# Editing an antibody Fv against a fungal HPt domain-containing protein

The target was an HPt domain-containing protein from Candida/Metschnikowiaceae.

Target sequence: MSQEQKEKLEKSGLVEWSVFSELVAMDEDEEEFSKGLCQTFVNQFKETAQEIDDNLKSKNLEKLSSLGHYLKGSAAALGLKSISTQCERIQNYGHRVNFDNFKPEKDVDEETDEFWITLIQDAVNKAKSGFEESKAALDEYFEDEL

Starting Fv: VH: EVQLVQSGAEVKKPGASVKVSCKASGYTFTSSVMYWVRQAPGQGLEWIGEINPRTGVKNFNEKFKSRATLTVDTSTSTAYLELSSLRSEDTAVYYCARSGPDYYWGQGTLVTVSS VL: DIQMTQSPSSLSASVGDRVTITCKASQNVFIALAWFQQKPGKAPKGLIRSGFALQSGVPSRFSGSGSGTDFTLTISSLQPEDFATYYCQQYEGDPSTFGQGTKVEIK

Computed backbone of the complex, before any changes:
């Protein structure tokens, strides 16, 4: 990738450059290293997001927490902070921890699983939005659809 | 400079409990997950569990889940592992460790369980 | 649980040798893999995170590679201070797990 393409991605603010640049540096030693990891994450996100949607329907908080943990780690490894931040919310809400004191628009009884599902749904919506935005920027950067 | 300083060695009888402390300095205590790992004499590393000091969220190795308690005191930047119903096979060096960006480990705490 | 299998369990090498240690995960861990060095009577020290990223202060003769299930730690030219036991750890799955260790001994 050209220096101009790198600067555009960095200035976009969609990736944490201190993290993502470590991946880019590896491209000197292994052809398409950074692109390959981003492709793997795109596939992983799509597959796991479907599993998250299924577990929201069944209200399986324990499984939702595990899936959030999984995506949080993978997103953070690529510097995709908008995604990893929302997956951290999924992880914690699945353990019934309102660490950020998020208040849902609906007034839902905090003693119910429905309260936690409501909070998780918000985090999932924002993670999906962050994913679409990040993927679009990465597609442009790599000049290819991931 | 990141440092994790653990409490001193303990000798316990079977059936007792032990509480190991891990005092952190040189970084924002709530910014990183704290792990607990043990190593029996001549053996490898065994993950016990972790606690996020910011959120209080814990995850445990199933082997320890019924006997291990993880807590933090953010006012003193200290993490604690309590292990109950001790057996001789719990004899090990217990380590605290901070996850990234760079990993740091405490010096270890030898817990000896013998009758 | 995700099983981490290191190979070899031990090896003998001379100063200056290139040493390669592998770590295989029973499930895909993406790049959530760390490498640690431990000398007798000492706590482990972090070497590598994210499969490839050197921790601050770690000599450049150490390198990590791999993703998914197969990971490698390489010491390009073994030094006297590198004789130790090396462990991998995955932190993608819950619970986190370690490999059984690889002891690097002086020949």
């Amino acid at each position: 990738m050209s220096q101009e393409q790198k600067e555009k991605l960095e200035k976009s603010g969609l990736v944490e450059w201190s993290v993502f640049s470590e991946l880019v540096a590896m491209d000197e030693d292994e052809e398409e290293f950074s692109k390959g990891l981003c492709q793997t994450f795109v596939n992983q996100f799509k597959e796991t997001a479907q599993e998250i949607d299924d577990n929201l329907k069944s209200k399986n908080l324990e499984k939702l927490s595990s899936l959030g943990h999984y995506l949080k780690g993978s997103a953070a490894a690529l510097g995709l902070k908008s995604i990893s931040t929302q997956c951290e919310r999924i992880q914690n809400y699945g353990h019934r921890v309102n660490f950020d004191n998020f208040k849902p628009e609906k007034d839902v009884d905090e003693e119910t699983d429905e309260f936690w599902i409501t909070l998780i749904q918000d985090a999932v919506n924002k993670a999906k939005s962050g994913f679409e935005e990040s993927k679009a920027a990465l597609d442009e950067y790599f000049e290819d659809e991931l | 400079e990141v440092q994790l300083v653990q409490s001193g060695a303990e000798v316990k009888k079977p059936g007792a409990s032990v509480k190991v402390s891990c005092k952190a300095s040189g970084y924002t205590f709530t910014s990183s997950v704290m792990y607990w790992v043990r190593q029996a004499p001549g053996q490898g590393l065994e993950w016990i569990g972790e606690i996020n000091p910011r959120t209080g969220v814990k995850n445990f190795n199933e082997k320890f889940k019924s006997r291990a308690t993880l807590t933090v005191d953010t006012s003193t930047s200290t993490a604690y592992l309590e292990l109950s119903s001790l057996r001789s096979e719990d004899t090990a060096v217990y380590y605290c460790a901070r996850s990234g960006p760079d990993y740091y480990w405490g010096q270890g705490t030898l817990v000896t369980v013998s009758s | 649980d995700i099983q981490m299998t290191q190979s070899p369990s031990s090896l003998s090498a001379s100063v200056g040798d290139r040493v390669t240690i592998t770590c295989k995960a029973s499930q895909n861990v993406f790049i959530a893999l760390a490498w640690f060095q431990q000398k007798p009577g000492k706590a482990p020290k972090g070497l590598i995170r994210s499969g490839f990223a050197l921790q601050s202060g770690v000599p450049s003769r150490f390198s990590g590679s791999g993703s998914g299930t197969d990971f490698t730690l390489t010491i390009s030219s073994l030094q006297p201070e590198d004789f130790a036991t090396y462990y991998c750890q995955q932190y993608e799955g819950d619970p986190s797990t370690f490999g059984q260790g690889t002891k690097v001994e002086i020949k």

All structures and outcomes here were computed by a prediction model, and none was confirmed by experiment.

## CDR-L3, CDR-H2 and CDR-L1

The first variant changed light-chain aspartate 94 to histidine (numbering runs sequentially along each chain), and it ranked far worse than its parent, the starting Fv. Asp94, in CDR-L3, had only grazed target His69. With histidine there, the Fv could not be placed reliably. Lost charge or added bulk may have mattered, but so faint a contact did not explain the drop.

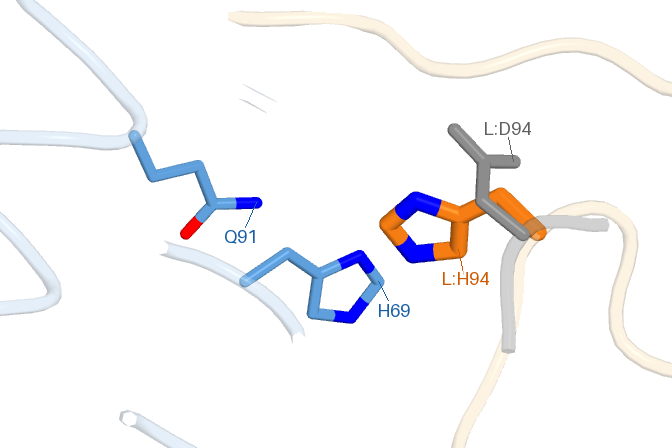
Light-chain aspartate 94 to histidine, laid onto the parent's pose near target His69 and Gln91, with the old side chain gray, the new one orange and target residues blue. In every panel, a dashed line is a polar contact in that particular model; some don't hold up in repeat predictions, and the text doesn't count them.

Pairing heavy-chain arginine 54 to glutamate with light-chain phenylalanine 30 to tryptophan was predicted to diminish binding greatly. In the parent, Arg54 of CDR-H2 formed a salt bridge with target Glu88, while Phe30 of CDR-L1 nestled among target Leu37, Thr40, Phe41, Ser74, Ala77 and Leu78. The variant had no dependable pose. Charge repulsion and an oversized ring were both plausible causes, and their effects could not be separated.

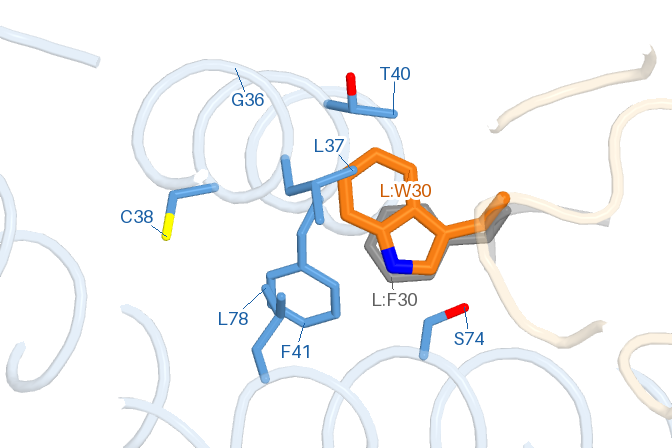
Light-chain phenylalanine 30 to tryptophan, laid onto the parent's pose among target Leu37, Thr40, Phe41, Ser74 and Leu78.

A single edit, heavy-chain arginine 54 to histidine, scored below the parent. The salt bridge to target Glu88 disappeared, and His54 found no lasting partner. Histidine is shorter than arginine and mostly neutral, so it probably lacked both the reach and the charge to engage that carboxylate.

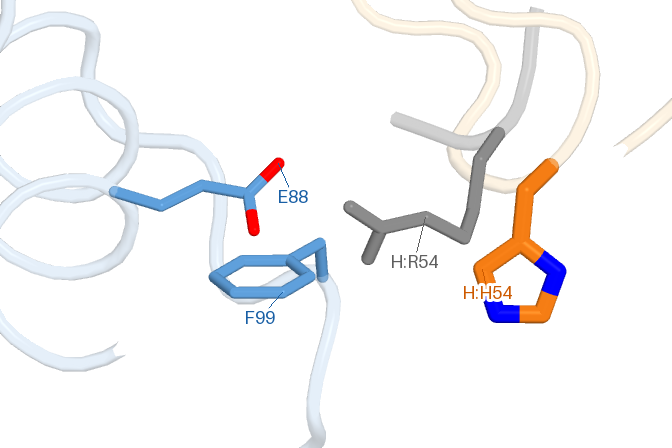
Heavy-chain arginine 54 to histidine, with target Glu88 and Phe99.

With light-chain glutamate 92 changed to aspartate, predicted affinity was much lower. Glu92, in CDR-L3, had rested against target Tyr70 and hydrogen-bonded to target Ser74, whereas the variant's placement was uncertain. Aspartate keeps the charge but is one methylene shorter, which suggested that length mattered here.

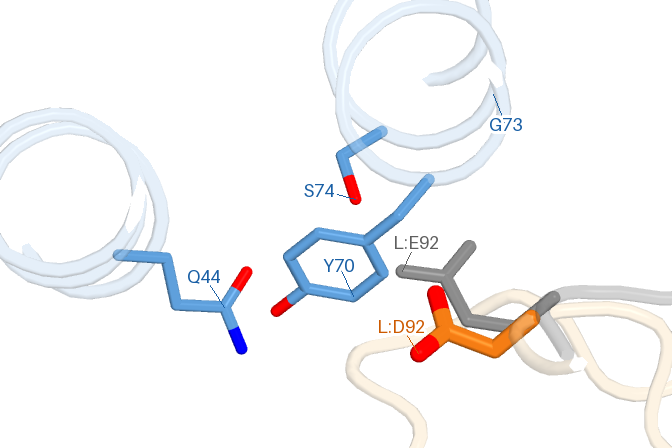
Light-chain glutamate 92 to aspartate, with target Gln44, Tyr70, Gly73 and Ser74.

## CDR-L2 and CDR-H3

The variant taking light-chain alanine 53 to glycine was expected to be a far weaker binder. Ala53 merely brushed target Glu22, yet without its methyl group no trustworthy pose emerged. Its own contact did not account for this. Glycine may have loosened CDR-L2, where the neighbouring Phe52 lay against target Glu22, Leu23, Met26 and Phe33.

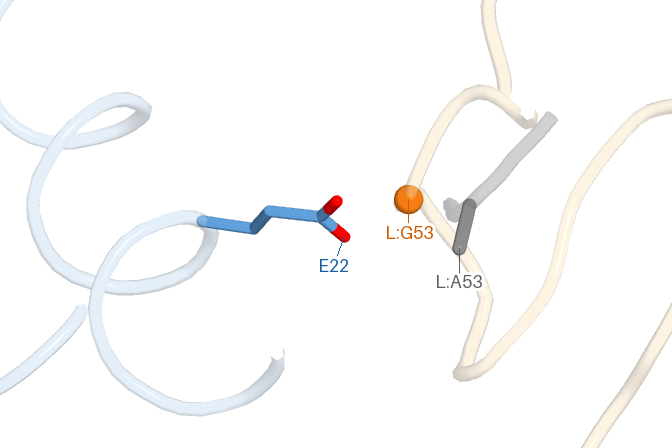
Light-chain alanine 53 to glycine, beside target Glu22.

Changing heavy-chain proline 101 to glycine left the ranking about the same. Neither residue at this CDR-H3 position touched the target consistently, which may be why a more flexible backbone was tolerated. The edit was not kept.

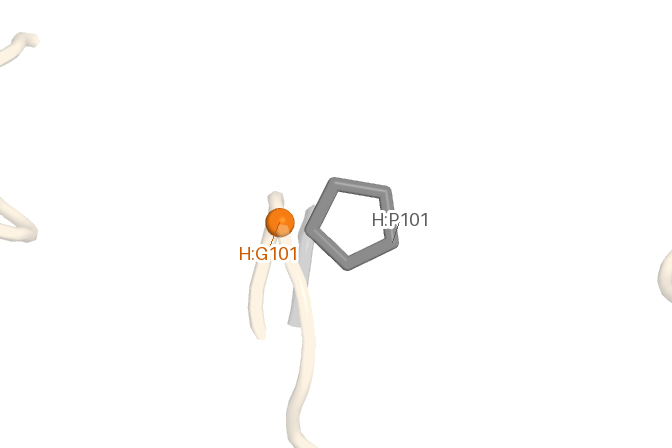
Heavy-chain proline 101 to glycine, with no target residue near enough to draw.

## Around target His69, His95 and Glu88

Heavy-chain lysine 58 to threonine, together with light-chain aspartate 94 to alanine, ranked worse than the parent. Before and after, position 58 in CDR-H2 only skimmed target His95, as position 94 did target His69, but the overall pose shifted. Each edit removed a charge that might have helped orient the Fv, though neither could be singled out.

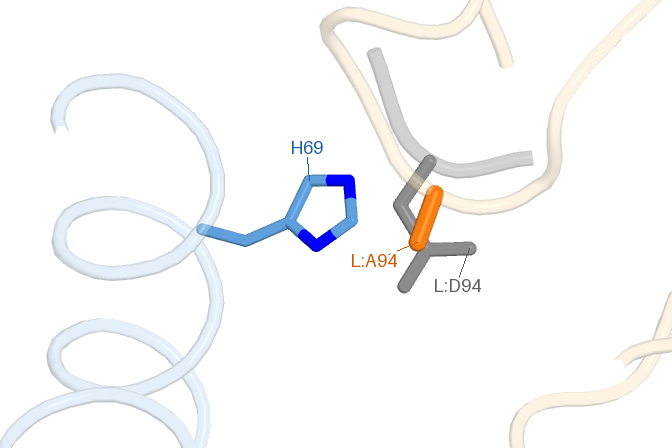
Light-chain aspartate 94 to alanine, beside target His69.

Predicted affinity was lower when heavy-chain arginine 54 was changed to glutamine. Like histidine, glutamine gave up the salt bridge to target Glu88 and made no persistent contact in its place. Together, these variants suggested that polarity alone could not stand in for a long, positively charged side chain.

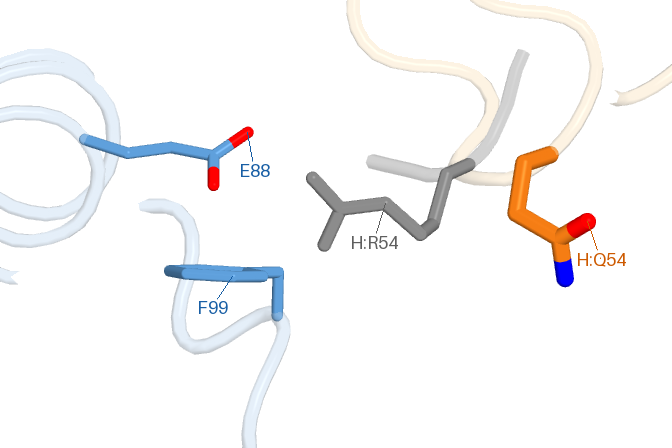
Heavy-chain arginine 54 to glutamine, with target Glu88 and Phe99.

## The light-chain loops over target Ser74

Light-chain phenylalanine 30 to tyrosine scored far below the parent, which was still the starting Fv. Phe30 had occupied a largely hydrophobic patch that included target Leu37, Phe41 and Leu78, and the variant could not be positioned with confidence. Tyrosine adds only a hydroxyl, but that group may have been crowded there, or buried without a good hydrogen-bond partner.

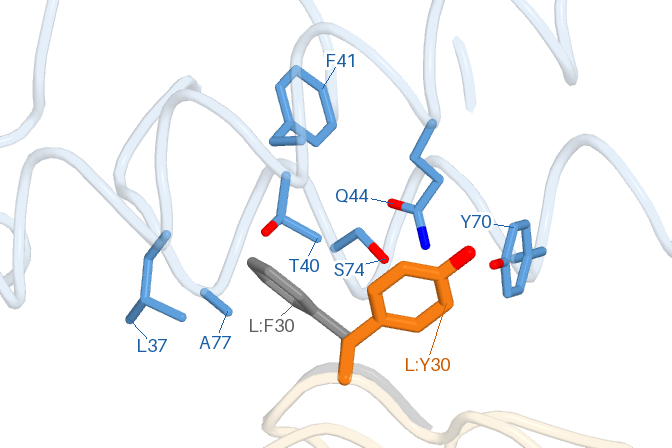
Light-chain phenylalanine 30 to tyrosine, laid onto the parent's pose among target Leu37, Thr40, Phe41, Gln44, Tyr70, Ser74 and Ala77.

Changing light-chain glutamate 92 to arginine was predicted to boost binding, and this variant became the parent. Arg92 still leaned on target Tyr70, but its hydrogen bond went to target Gln44 instead of Ser74. A negative charge was evidently not required. Considered alongside the aspartate variant, this pointed to a preference for a side chain long enough to lie along the tyrosine and reach a polar partner.

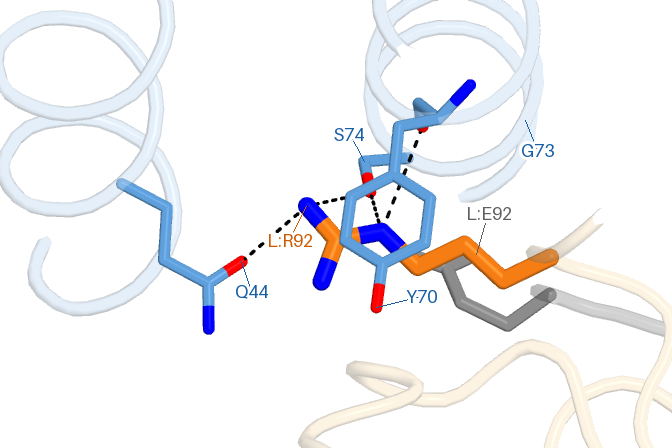
Light-chain glutamate 92 to arginine, with target Gln44, Tyr70, Gly73 and Ser74.

## CDR-H2 along target Asn92

The variant with heavy-chain valine 57 changed to leucine ranked far better than the Arg92 parent. Val57 had sat against target Asn92 and Val97, the latter in a loop. Leu57 instead covered target Gln91, Asn92 and His95, all helical residues. Leucine's longer reach probably let it fit the helix more closely, since even polar residues offer carbon surfaces for packing. The edit was carried forward.

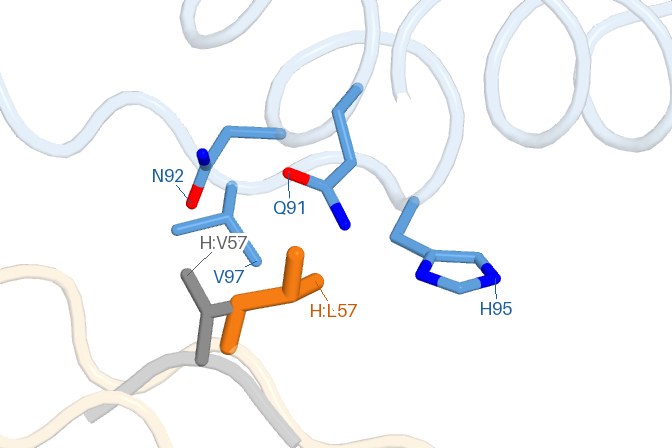
Heavy-chain valine 57 to leucine, with target Gln91, Asn92, His95 and Val97.

## CDR-L1 and its CDR-L3 neighbour

On the parent carrying both retained edits, light-chain phenylalanine 30 to arginine was predicted to diminish binding sharply. Phe30 had been in contact with target Thr40, Ser74 and Leu78. The Fv now adopted a different pose, in which Arg30 lay against target Glu22, formed a salt bridge with it and hydrogen-bonded to the backbone of target Ser18. The hydrophobic patch probably disfavored a charge, and the new polar contacts apparently did not make up for leaving it.

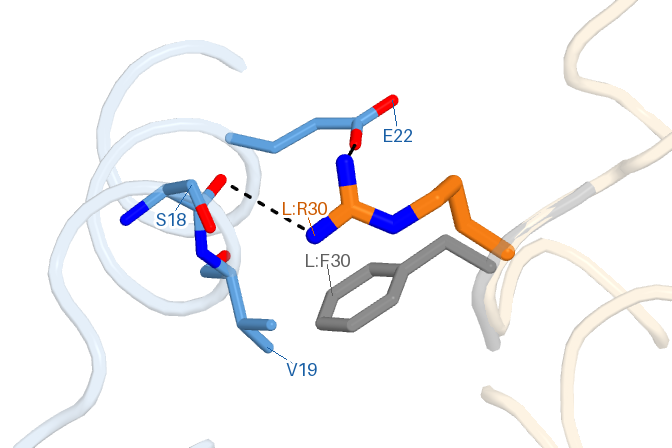
Light-chain phenylalanine 30 to arginine, with the parent laid onto the new pose near target Ser18, Val19 and Glu22.

A variant combining light-chain alanine 32 to leucine with light-chain tyrosine 91 to serine was expected to be a stronger binder, and it became the parent. Ala32 had made no regular contact, whereas Leu32 pressed against target Tyr70, Gly73 and Ser74. Position 91 stayed in only marginal contact with target His69. Elsewhere, heavy-chain Asn52 gained a hydrogen bond to target Glu88, and light-chain Phe30 added packing against target Phe41 and Tyr70. Leucine plausibly filled the space that a glycine leaves on a helix surface, but neither edit was tried alone, so the gain belonged to the pair.

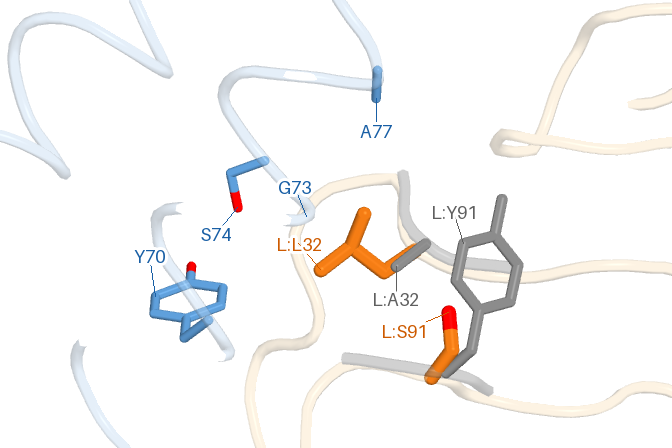
Light-chain alanine 32 to leucine and tyrosine 91 to serine, with target Tyr70, Gly73, Ser74 and Ala77.

## CDR-H2 beside target His95

Heavy-chain asparagine 59 to threonine scored about level with the parent and was not retained. Asn59 had lightly touched target Gln91 and His95, while Thr59 settled against His95. Closer contact did not by itself yield a higher rank.

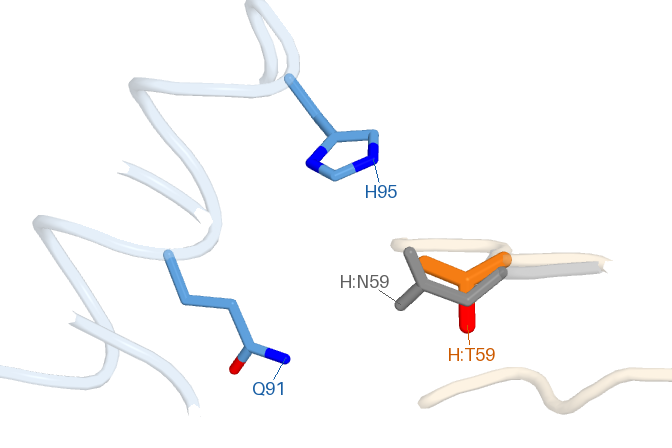
Heavy-chain asparagine 59 to threonine, with target Gln91 and His95.

## The whole interface

The best design carried heavy-chain Leu57 and light-chain Leu32, Ser91 and Arg92. It ranked far better than the starting Fv, and its interface was predicted with confidence.

Final Fv: VH: EVQLVQSGAEVKKPGASVKVSCKASGYTFTSSVMYWVRQAPGQGLEWIGEINPRTGLKNFNEKFKSRATLTVDTSTSTAYLELSSLRSEDTAVYYCARSGPDYYWGQGTLVTVSS VL: DIQMTQSPSSLSASVGDRVTITCKASQNVFILLAWFQQKPGKAPKGLIRSGFALQSGVPSRFSGSGSGTDFTLTISSLQPEDFATYYCQQSRGDPSTFGQGTKVEIK

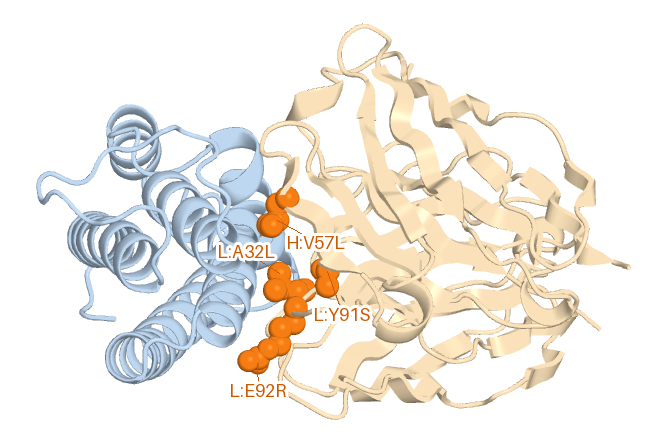
The final complex, with the target pale blue, the Fv pale orange and side chains that differ from the start as orange spheres.

On the heavy-chain side, the predictions favored a long, positive Arg54 opposite target Glu88 and an aliphatic Leu57 against target Gln91, Asn92 and His95. The small polar residues Asn52 and Thr55 supported them with hydrogen bonds to target Glu88 and Asn92, respectively.

On the light-chain side, they favored a plain aromatic ring at Phe30, Leu32 paired with Ser91, and a long Arg92 against target Tyr70. In the final model, the hydrogen bond to target Gln44 came from light-chain Asn28 rather than Arg92. Light-chain Ile31 and Phe52 supplied further hydrophobic packing, and light-chain Arg49 formed a salt bridge with target Glu22, though these three were never varied.

The predictions argued against removing the positive charge at heavy-chain 54, adding a hydroxyl or a charge at light-chain 30, and shortening light-chain 92. They also disfavored glycine at light-chain 53 and histidine at light-chain 94, even though the original residues there scarcely met the target.